Designing a nanobody against a bacteriocin immunity protein

The target is a bacteriocin immunity protein from Peptoniphilaceae: MRKKEKQKYFMEKLHQIYNDKNLNLTETFRKKILDQYKELSNNKTNINYASYKLYPYLRDALYDNKDSELLGDFMKIILKYRWKAYFAMILPVSFK

The starting nanobody, numbered sequentially rather than by an antibody scheme, is: QVQLVESGGGMVQPGGSLRLSCAASGFTVGSRIMSWVRRAPGKGPEWVSTILPGSDDTSYADSVKGRFTISRDNAKNTLYLQMNSLKPEDTALYYCATLEEVGYKMILHWGQGTQVTVSS

Folding the sequences together gives this model.
């Protein structure tokens, strides 16, 4: 999947989570979702860093929404990308 | 306590092959993100490869893609790096690494490394 397609899919998931009326989301997590969506839209961040920043909030949201397939699926996406942000902060490495 | 012990390094001619091993203790290699990182003489660390838990999704640096293969054996709790078509620029100290989650942070654990030297 190309970089643009990965980002589009990631942003679509953010939109779905934000608008899901059955999810019990904190206002802090809702704000983080909007912030990352805006930064991605403006090319100020990438899905690796967005995944890194969203992970703590998504983990807590899963605890509050144990049966949510949408949040569970998004956690799989988050786990796929967040490690790259960590390596990029510590090592001289760029990820596609 | 997390421990990582690399082995399998050595001297090899260009075009040769080596298989590196990383024996892990204190955790299961299948439950964590496992990586290989290398440090060439006089240079900083360079990420080589990563394997994700559960899914066996793998990633490689462009410089090694198609030549190196990361894998794990959960029964032996061991991570591997198969290195084929070795080049002099692959000469480095190779480290096994894992990312540990502590609270909201990720901590990188490294072994002592195993030396790979590719020379005529």

All structures and effects on binding here are computed predictions, untested by experiment.

Problem: How does the nanobody fare with threonine 50 to isoleucine in CDR2 and tyrosine 104 to glutamate in CDR3?

Solution: This candidate scores far below the starting design, which remains the incumbent. Originally, Thr50 rests against target Trp83, while Tyr104 touches target Pro56 and Arg59 and hydrogen-bonds to Asp60. The candidate cannot be placed reliably on the target, and neither mutation can be blamed alone.

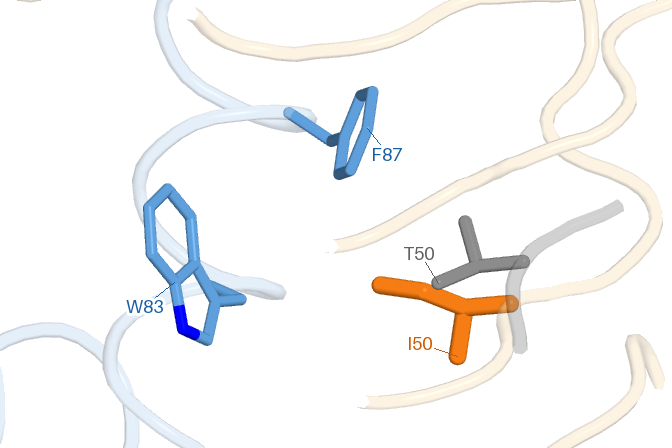
Threonine 50 to isoleucine is shown with the old side chain gray, the new one orange, and target Trp83 and Phe87 blue. Dashes in these pictures mark polar contacts in a single prediction; the text goes by what most predictions agree on, which may be fewer bonds.

Problem: What follows from isoleucine 33 to tyrosine in CDR1 with aspartate 56 to glycine in CDR2?

Solution: The pair is expected to help, and the candidate becomes the incumbent. Tyr33 keeps isoleucine's contact with target Trp83 and adds a hydrogen bond to the target's Leu79 backbone, plausibly through its hydroxyl. Binder position 56 makes no lasting contact either way, though its contribution cannot be separated. Elsewhere, binder Met106 gains target Tyr52, while binder Val37 and Trp47 lose target Leu91 and Val93, respectively.

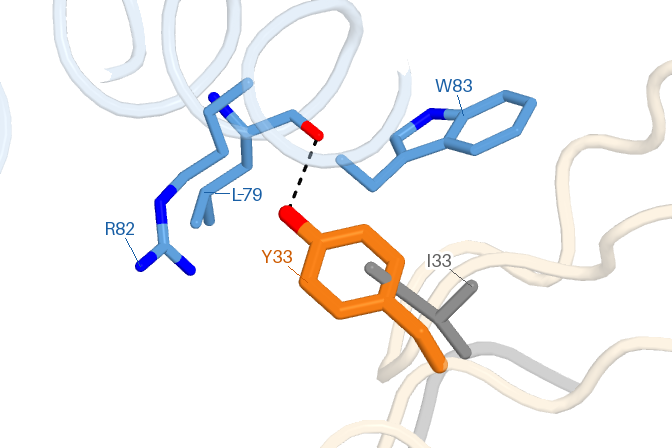
Isoleucine 33 to tyrosine appears with target Leu79, Arg82 and Trp83.

Problem: What does isoleucine 107 to glutamine in CDR3 do?

Solution: It ranks better and is kept. Both residues only graze target Tyr86, and binder Leu52 loses a contact with target Lys80, so the contacts do not explain the gain.

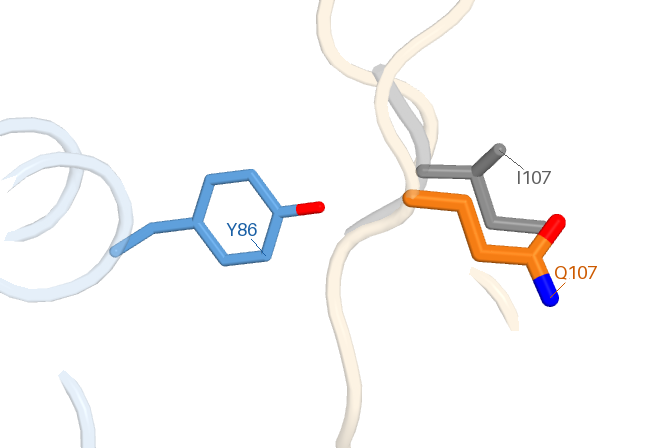
Isoleucine 107 to glutamine appears beside target Tyr86.

Problem: How does glutamate 101 to glutamine in CDR3 compare with the incumbent?

Solution: The candidate is expected to be a stronger binder and takes over. Glu101 forms salt bridges with target Arg59 and Arg82 and a hydrogen bond with Tyr55. Neutral Gln101 trades these for a hydrogen bond to Arg82, still lying against Tyr55. Binder Leu52 regains target Lys80, and the backbone of binder Met106 bonds to target Tyr52. A better surrounding fit may outweigh the lost charge pairing.

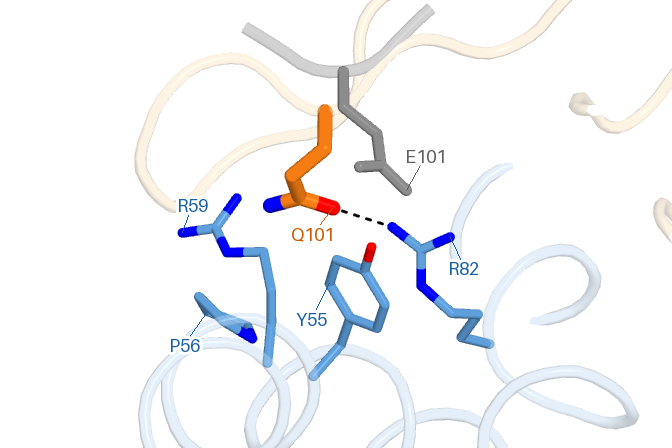
Glutamate 101 to glutamine is drawn with target Tyr55, Pro56, Arg59 and Arg82.

Problem: What is the effect of leucine 108 to isoleucine in CDR3?

Solution: It scores above the incumbent and is carried forward. Ile108 preserves the backbone hydrogen bond to target Tyr86 and the packing against Tyr86 and Phe87, and also reaches target Ile90. Binder Val37 recovers target Leu91. Branching nearer the backbone seems to suit this hydrophobic patch.

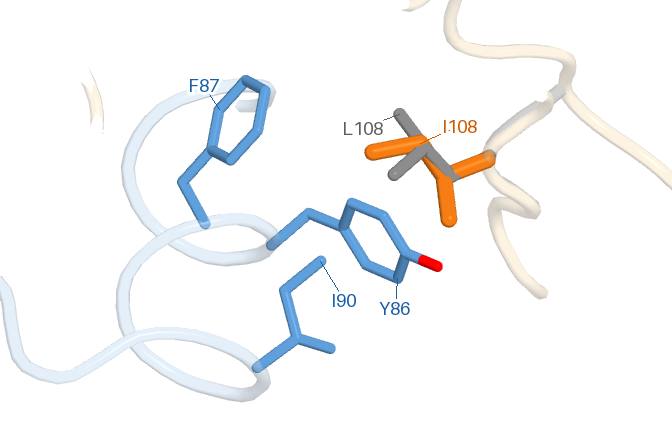
Leucine 108 to isoleucine appears with target Tyr86, Phe87 and Ile90.

Problem: Where does tyrosine 104 to arginine in CDR3 rank?

Solution: It ranks about level, so the incumbent stays. Tyr104 now lies against target Pro56 and Tyr57. Arginine keeps both contacts and adds a hydrogen bond to Tyr57, without evident benefit.

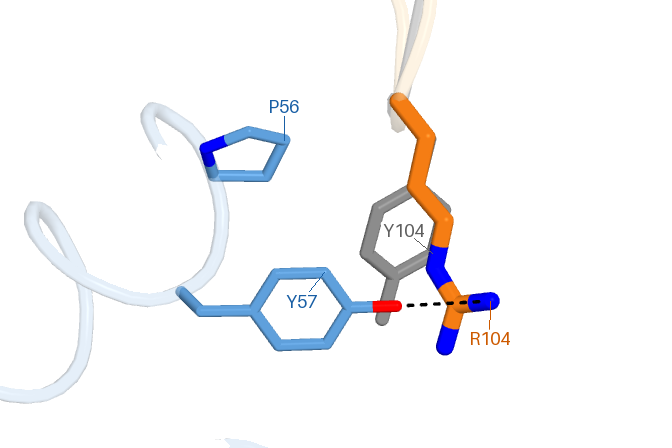
Tyrosine 104 to arginine is shown beside target Pro56 and Tyr57.

Problem: What happens when CDR3 takes both tyrosine 104 to tryptophan and methionine 106 to glycine?

Solution: The combination is predicted to be very harmful and is dropped. Trp104 retains target Pro56 and Tyr57 and adds a backbone hydrogen bond to Tyr52. Gly106 loses methionine's packing against target Tyr52, Arg82 and Tyr86, and its backbone bond shifts from Tyr52 to Tyr86. Binder Leu99 also loses target Phe87, and binder Ile108 loses Tyr86. Removing methionine may leave a hollow, although tryptophan could share the blame.

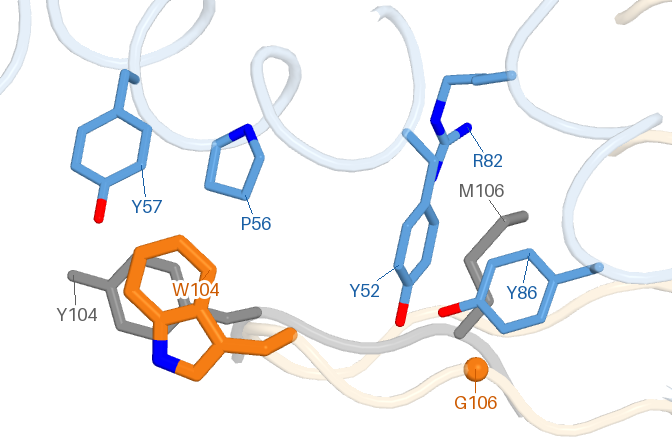
Tyrosine 104 to tryptophan and methionine 106 to glycine appear with target Tyr52, Pro56, Tyr57, Arg82 and Tyr86.

Problem: How do tyrosine 33 to leucine in CDR1 and threonine 50 to leucine in CDR2 fare together?

Solution: They rank far worse, and neither is kept. In the incumbent, both positions touch target Trp83, and Tyr33 also engages target Arg82 and the Leu79 backbone. Leucine's side chain cannot hydrogen-bond, but without a dependable modelled complex the cause is uncertain.

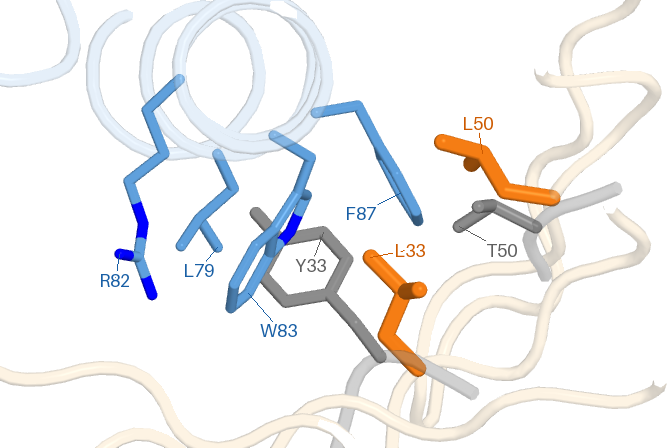
Tyrosine 33 to leucine and threonine 50 to leucine appear with target Leu79, Arg82, Trp83 and Phe87.

Problem: What comes of leucine 99 to tryptophan in CDR3?

Solution: It is expected to hurt greatly, so leucine stays. Tryptophan keeps leucine's contacts with target Trp83, Tyr86 and Phe87 and adds Arg82. However, binder Met106 loses Arg82 and its backbone bond to target Tyr52, and binder Ile108 loses its backbone bond to Tyr86. The bulky ring probably displaces the neighbouring loop.

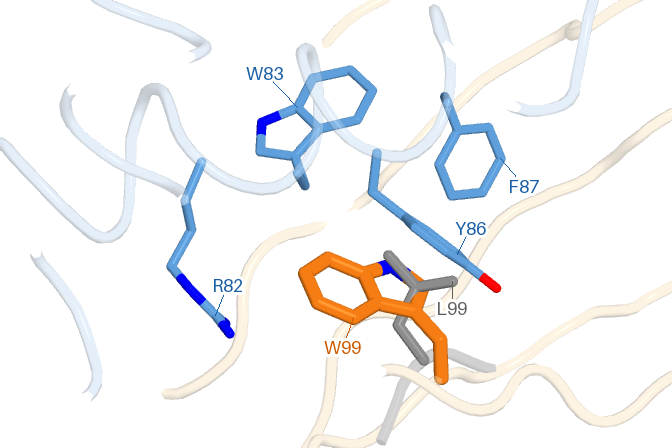
Leucine 99 to tryptophan is drawn with target Arg82, Trp83, Tyr86 and Phe87.

Problem: What if CDR3 carries glutamine 101 to glutamate and glutamine 107 to isoleucine?

Solution: This double reversion scores below the incumbent, and both glutamines remain. Glu101 restores the salt bridges to target Arg59 and Arg82, while position 107 still only brushes target Tyr86. Binder Met106 loses its Arg82 packing and its bond to target Tyr52, again suggesting that glutamate costs some nearby fit.

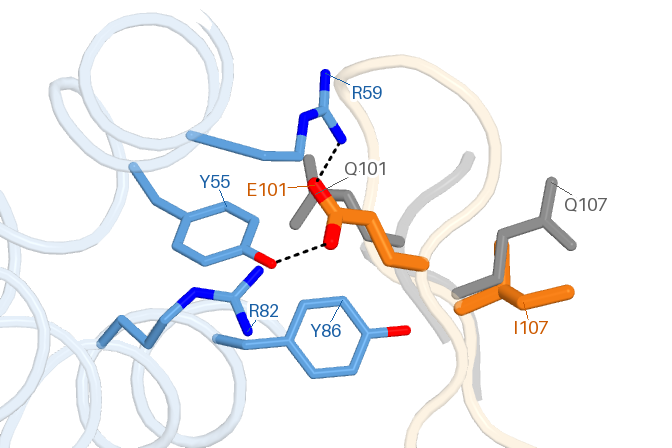
Glutamine 101 to glutamate and glutamine 107 to isoleucine appear with target Tyr55, Arg59, Arg82 and Tyr86.

Problem: How does tyrosine 104 to asparagine in CDR3 turn out?

Solution: It is predicted to be harmless but no improvement, leaving the incumbent in place. The smaller asparagine touches target Pro56 and gives up Tyr57, so an aromatic ring appears dispensable here.

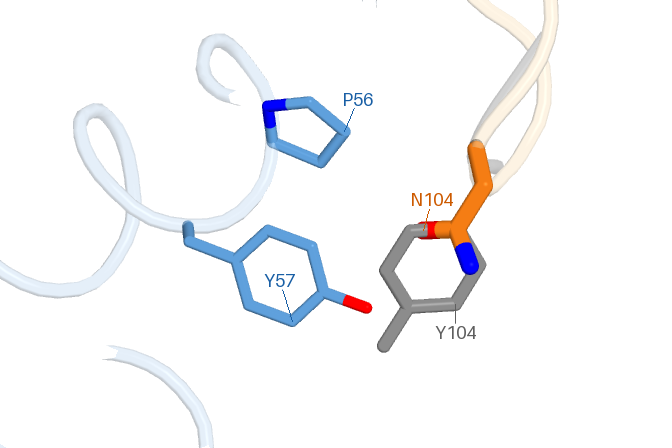
Tyrosine 104 to asparagine is shown beside target Pro56 and Tyr57.

Problem: What results from glutamine 101 to tryptophan in CDR3?

Solution: The candidate is expected to be a weaker binder and is set aside. Tryptophan spreads beyond target Tyr55 to Tyr52, Pro56 and Arg82, but lacks glutamine's hydrogen bond to Arg82. Broader packing apparently cannot replace a well-placed amide.

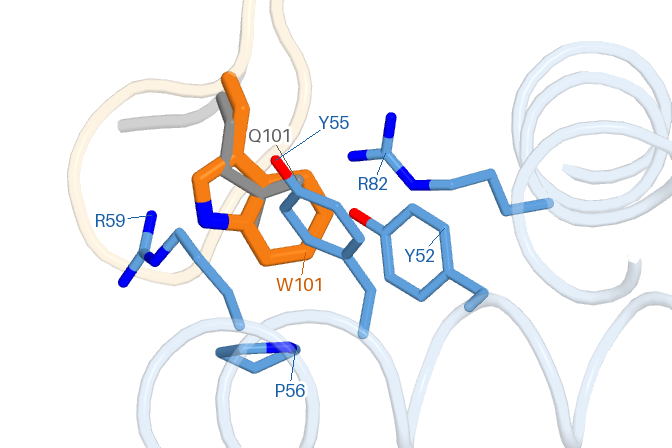
Glutamine 101 to tryptophan appears with target Tyr52, Tyr55, Pro56, Arg59 and Arg82.

Problem: Where does tyrosine 33 to methionine in CDR1 leave the design?

Solution: It scores far below the incumbent, so tyrosine stays. No trustworthy binding arrangement emerges. Methionine has neither a ring to lay against target Arg82 and Trp83 nor a hydroxyl for the Leu79 backbone. That is probably only part of the reason, since the original isoleucine also lacks both yet allows a modelled interface.

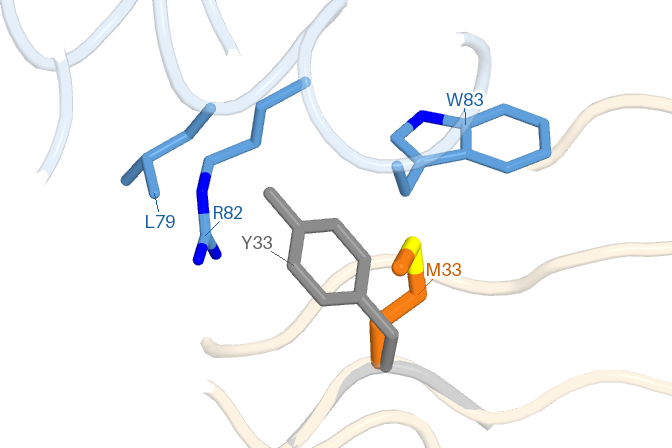
Tyrosine 33 to methionine is overlaid on the incumbent's pose, with target Leu79, Arg82 and Trp83.

Problem: What about tyrosine 33 to asparagine in CDR1 with leucine 99 to isoleucine in CDR3?

Solution: The pair ranks far worse and is discarded. Its placement is too uncertain to reveal contacts. Asparagine may be too short to reach target Leu79, and isoleucine may fit target Trp83, Tyr86 and Phe87 less well than leucine, but the effects cannot be separated.

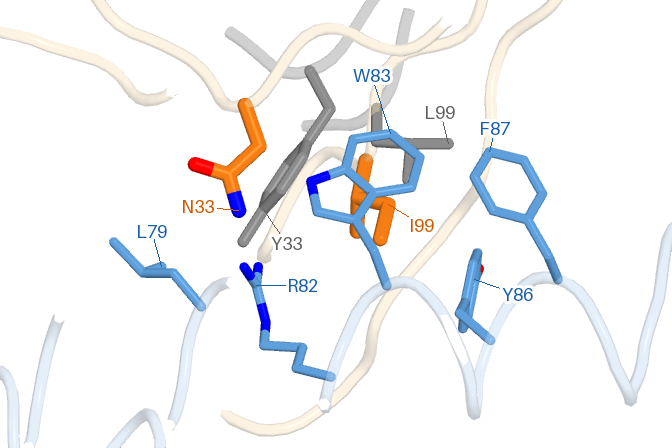
Tyrosine 33 to asparagine and leucine 99 to isoleucine appear with target Leu79, Arg82, Trp83, Tyr86 and Phe87.

Problem: How does the design respond to methionine 106 to valine in CDR3?

Solution: A much weaker binder is expected, so methionine is retained. Valine still touches target Tyr52 and Tyr86 but loses Arg82 and the backbone bond to Tyr52. Binder Ile108 loses its bond to Tyr86, and binder Leu52 parts from target Lys80. A short, branched side chain seems unable to span this site.

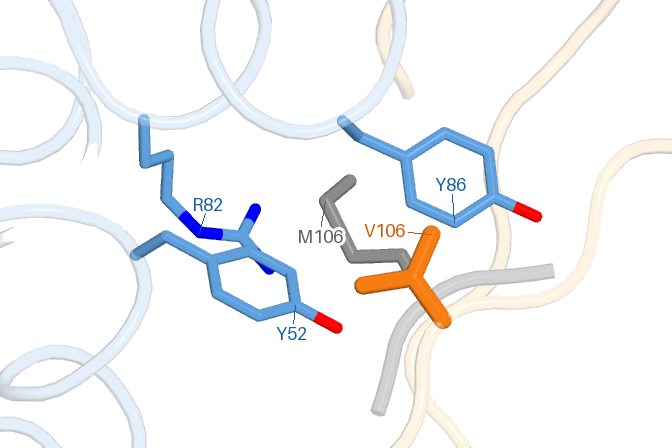
Methionine 106 to valine is drawn with target Tyr52, Arg82 and Tyr86.

Problem: What does leucine 99 to glycine in CDR3 bring?

Solution: The mutation is predicted to be very harmful and is not adopted. No reliable complex is modelled. Glycine removes the side chain that meets target Trp83, Tyr86 and Phe87, plausibly opening a cavity and loosening the loop.

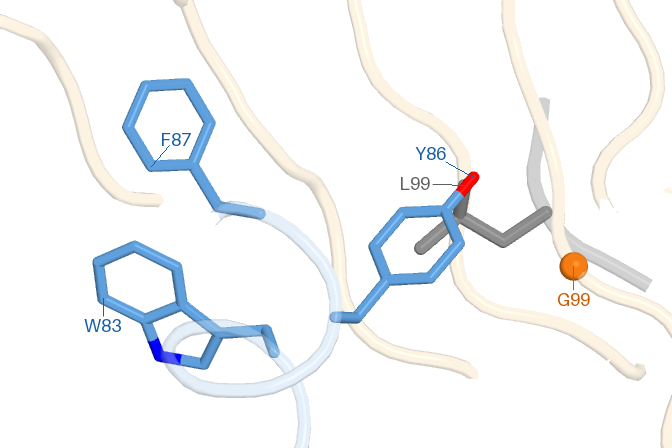
Leucine 99 to glycine appears with target Trp83, Tyr86 and Phe87.

The best design overall carries Tyr33, Gly56, Gln101, Gln107 and Ile108, ranks far better than the start, and has a confidently predicted interface: QVQLVESGGGMVQPGGSLRLSCAASGFTVGSRYMSWVRRAPGKGPEWVSTILPGSGDTSYADSVKGRFTISRDNAKNTLYLQMNSLKPEDTALYYCATLEQVGYKMQIHWGQGTQVTVSS

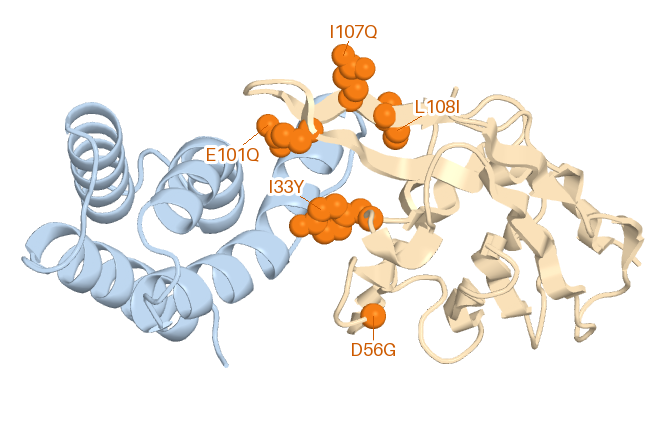
The whole final complex shows the target in pale blue, the binder in pale orange, and side chains changed from the start as orange spheres.

The predictions favor a binder that covers the target's helical patch of Trp83, Tyr86, Phe87 and Ile90 with closely fitting side chains. On the binder, that means medium-sized, hydrophobic Leu99, branched Ile108, and Tyr33 with its ring and hydroxyl. Long, flexible Met106 spans target Tyr52, Arg82 and Tyr86. Neutral, polar glutamine is preferred at binder position 101 and, for unclear reasons, at 107. The binder's framework adds hydrophobic contacts through Val37, Pro45 and Trp47, and a salt bridge from Asp62 to target Lys96, though no candidate tests these.

Binder position 104 tolerates arginine or asparagine. The predictions disfavor methionine at 33, glycine or tryptophan at 99, glutamate or tryptophan at 101, and shortening at 106, while larger aliphatic residues at 50 fare poorly but are tried only alongside other mutations. They favor preserving CDR3's backbone hydrogen bonds to target Tyr52 and Tyr86 over adding bulk or salt bridges.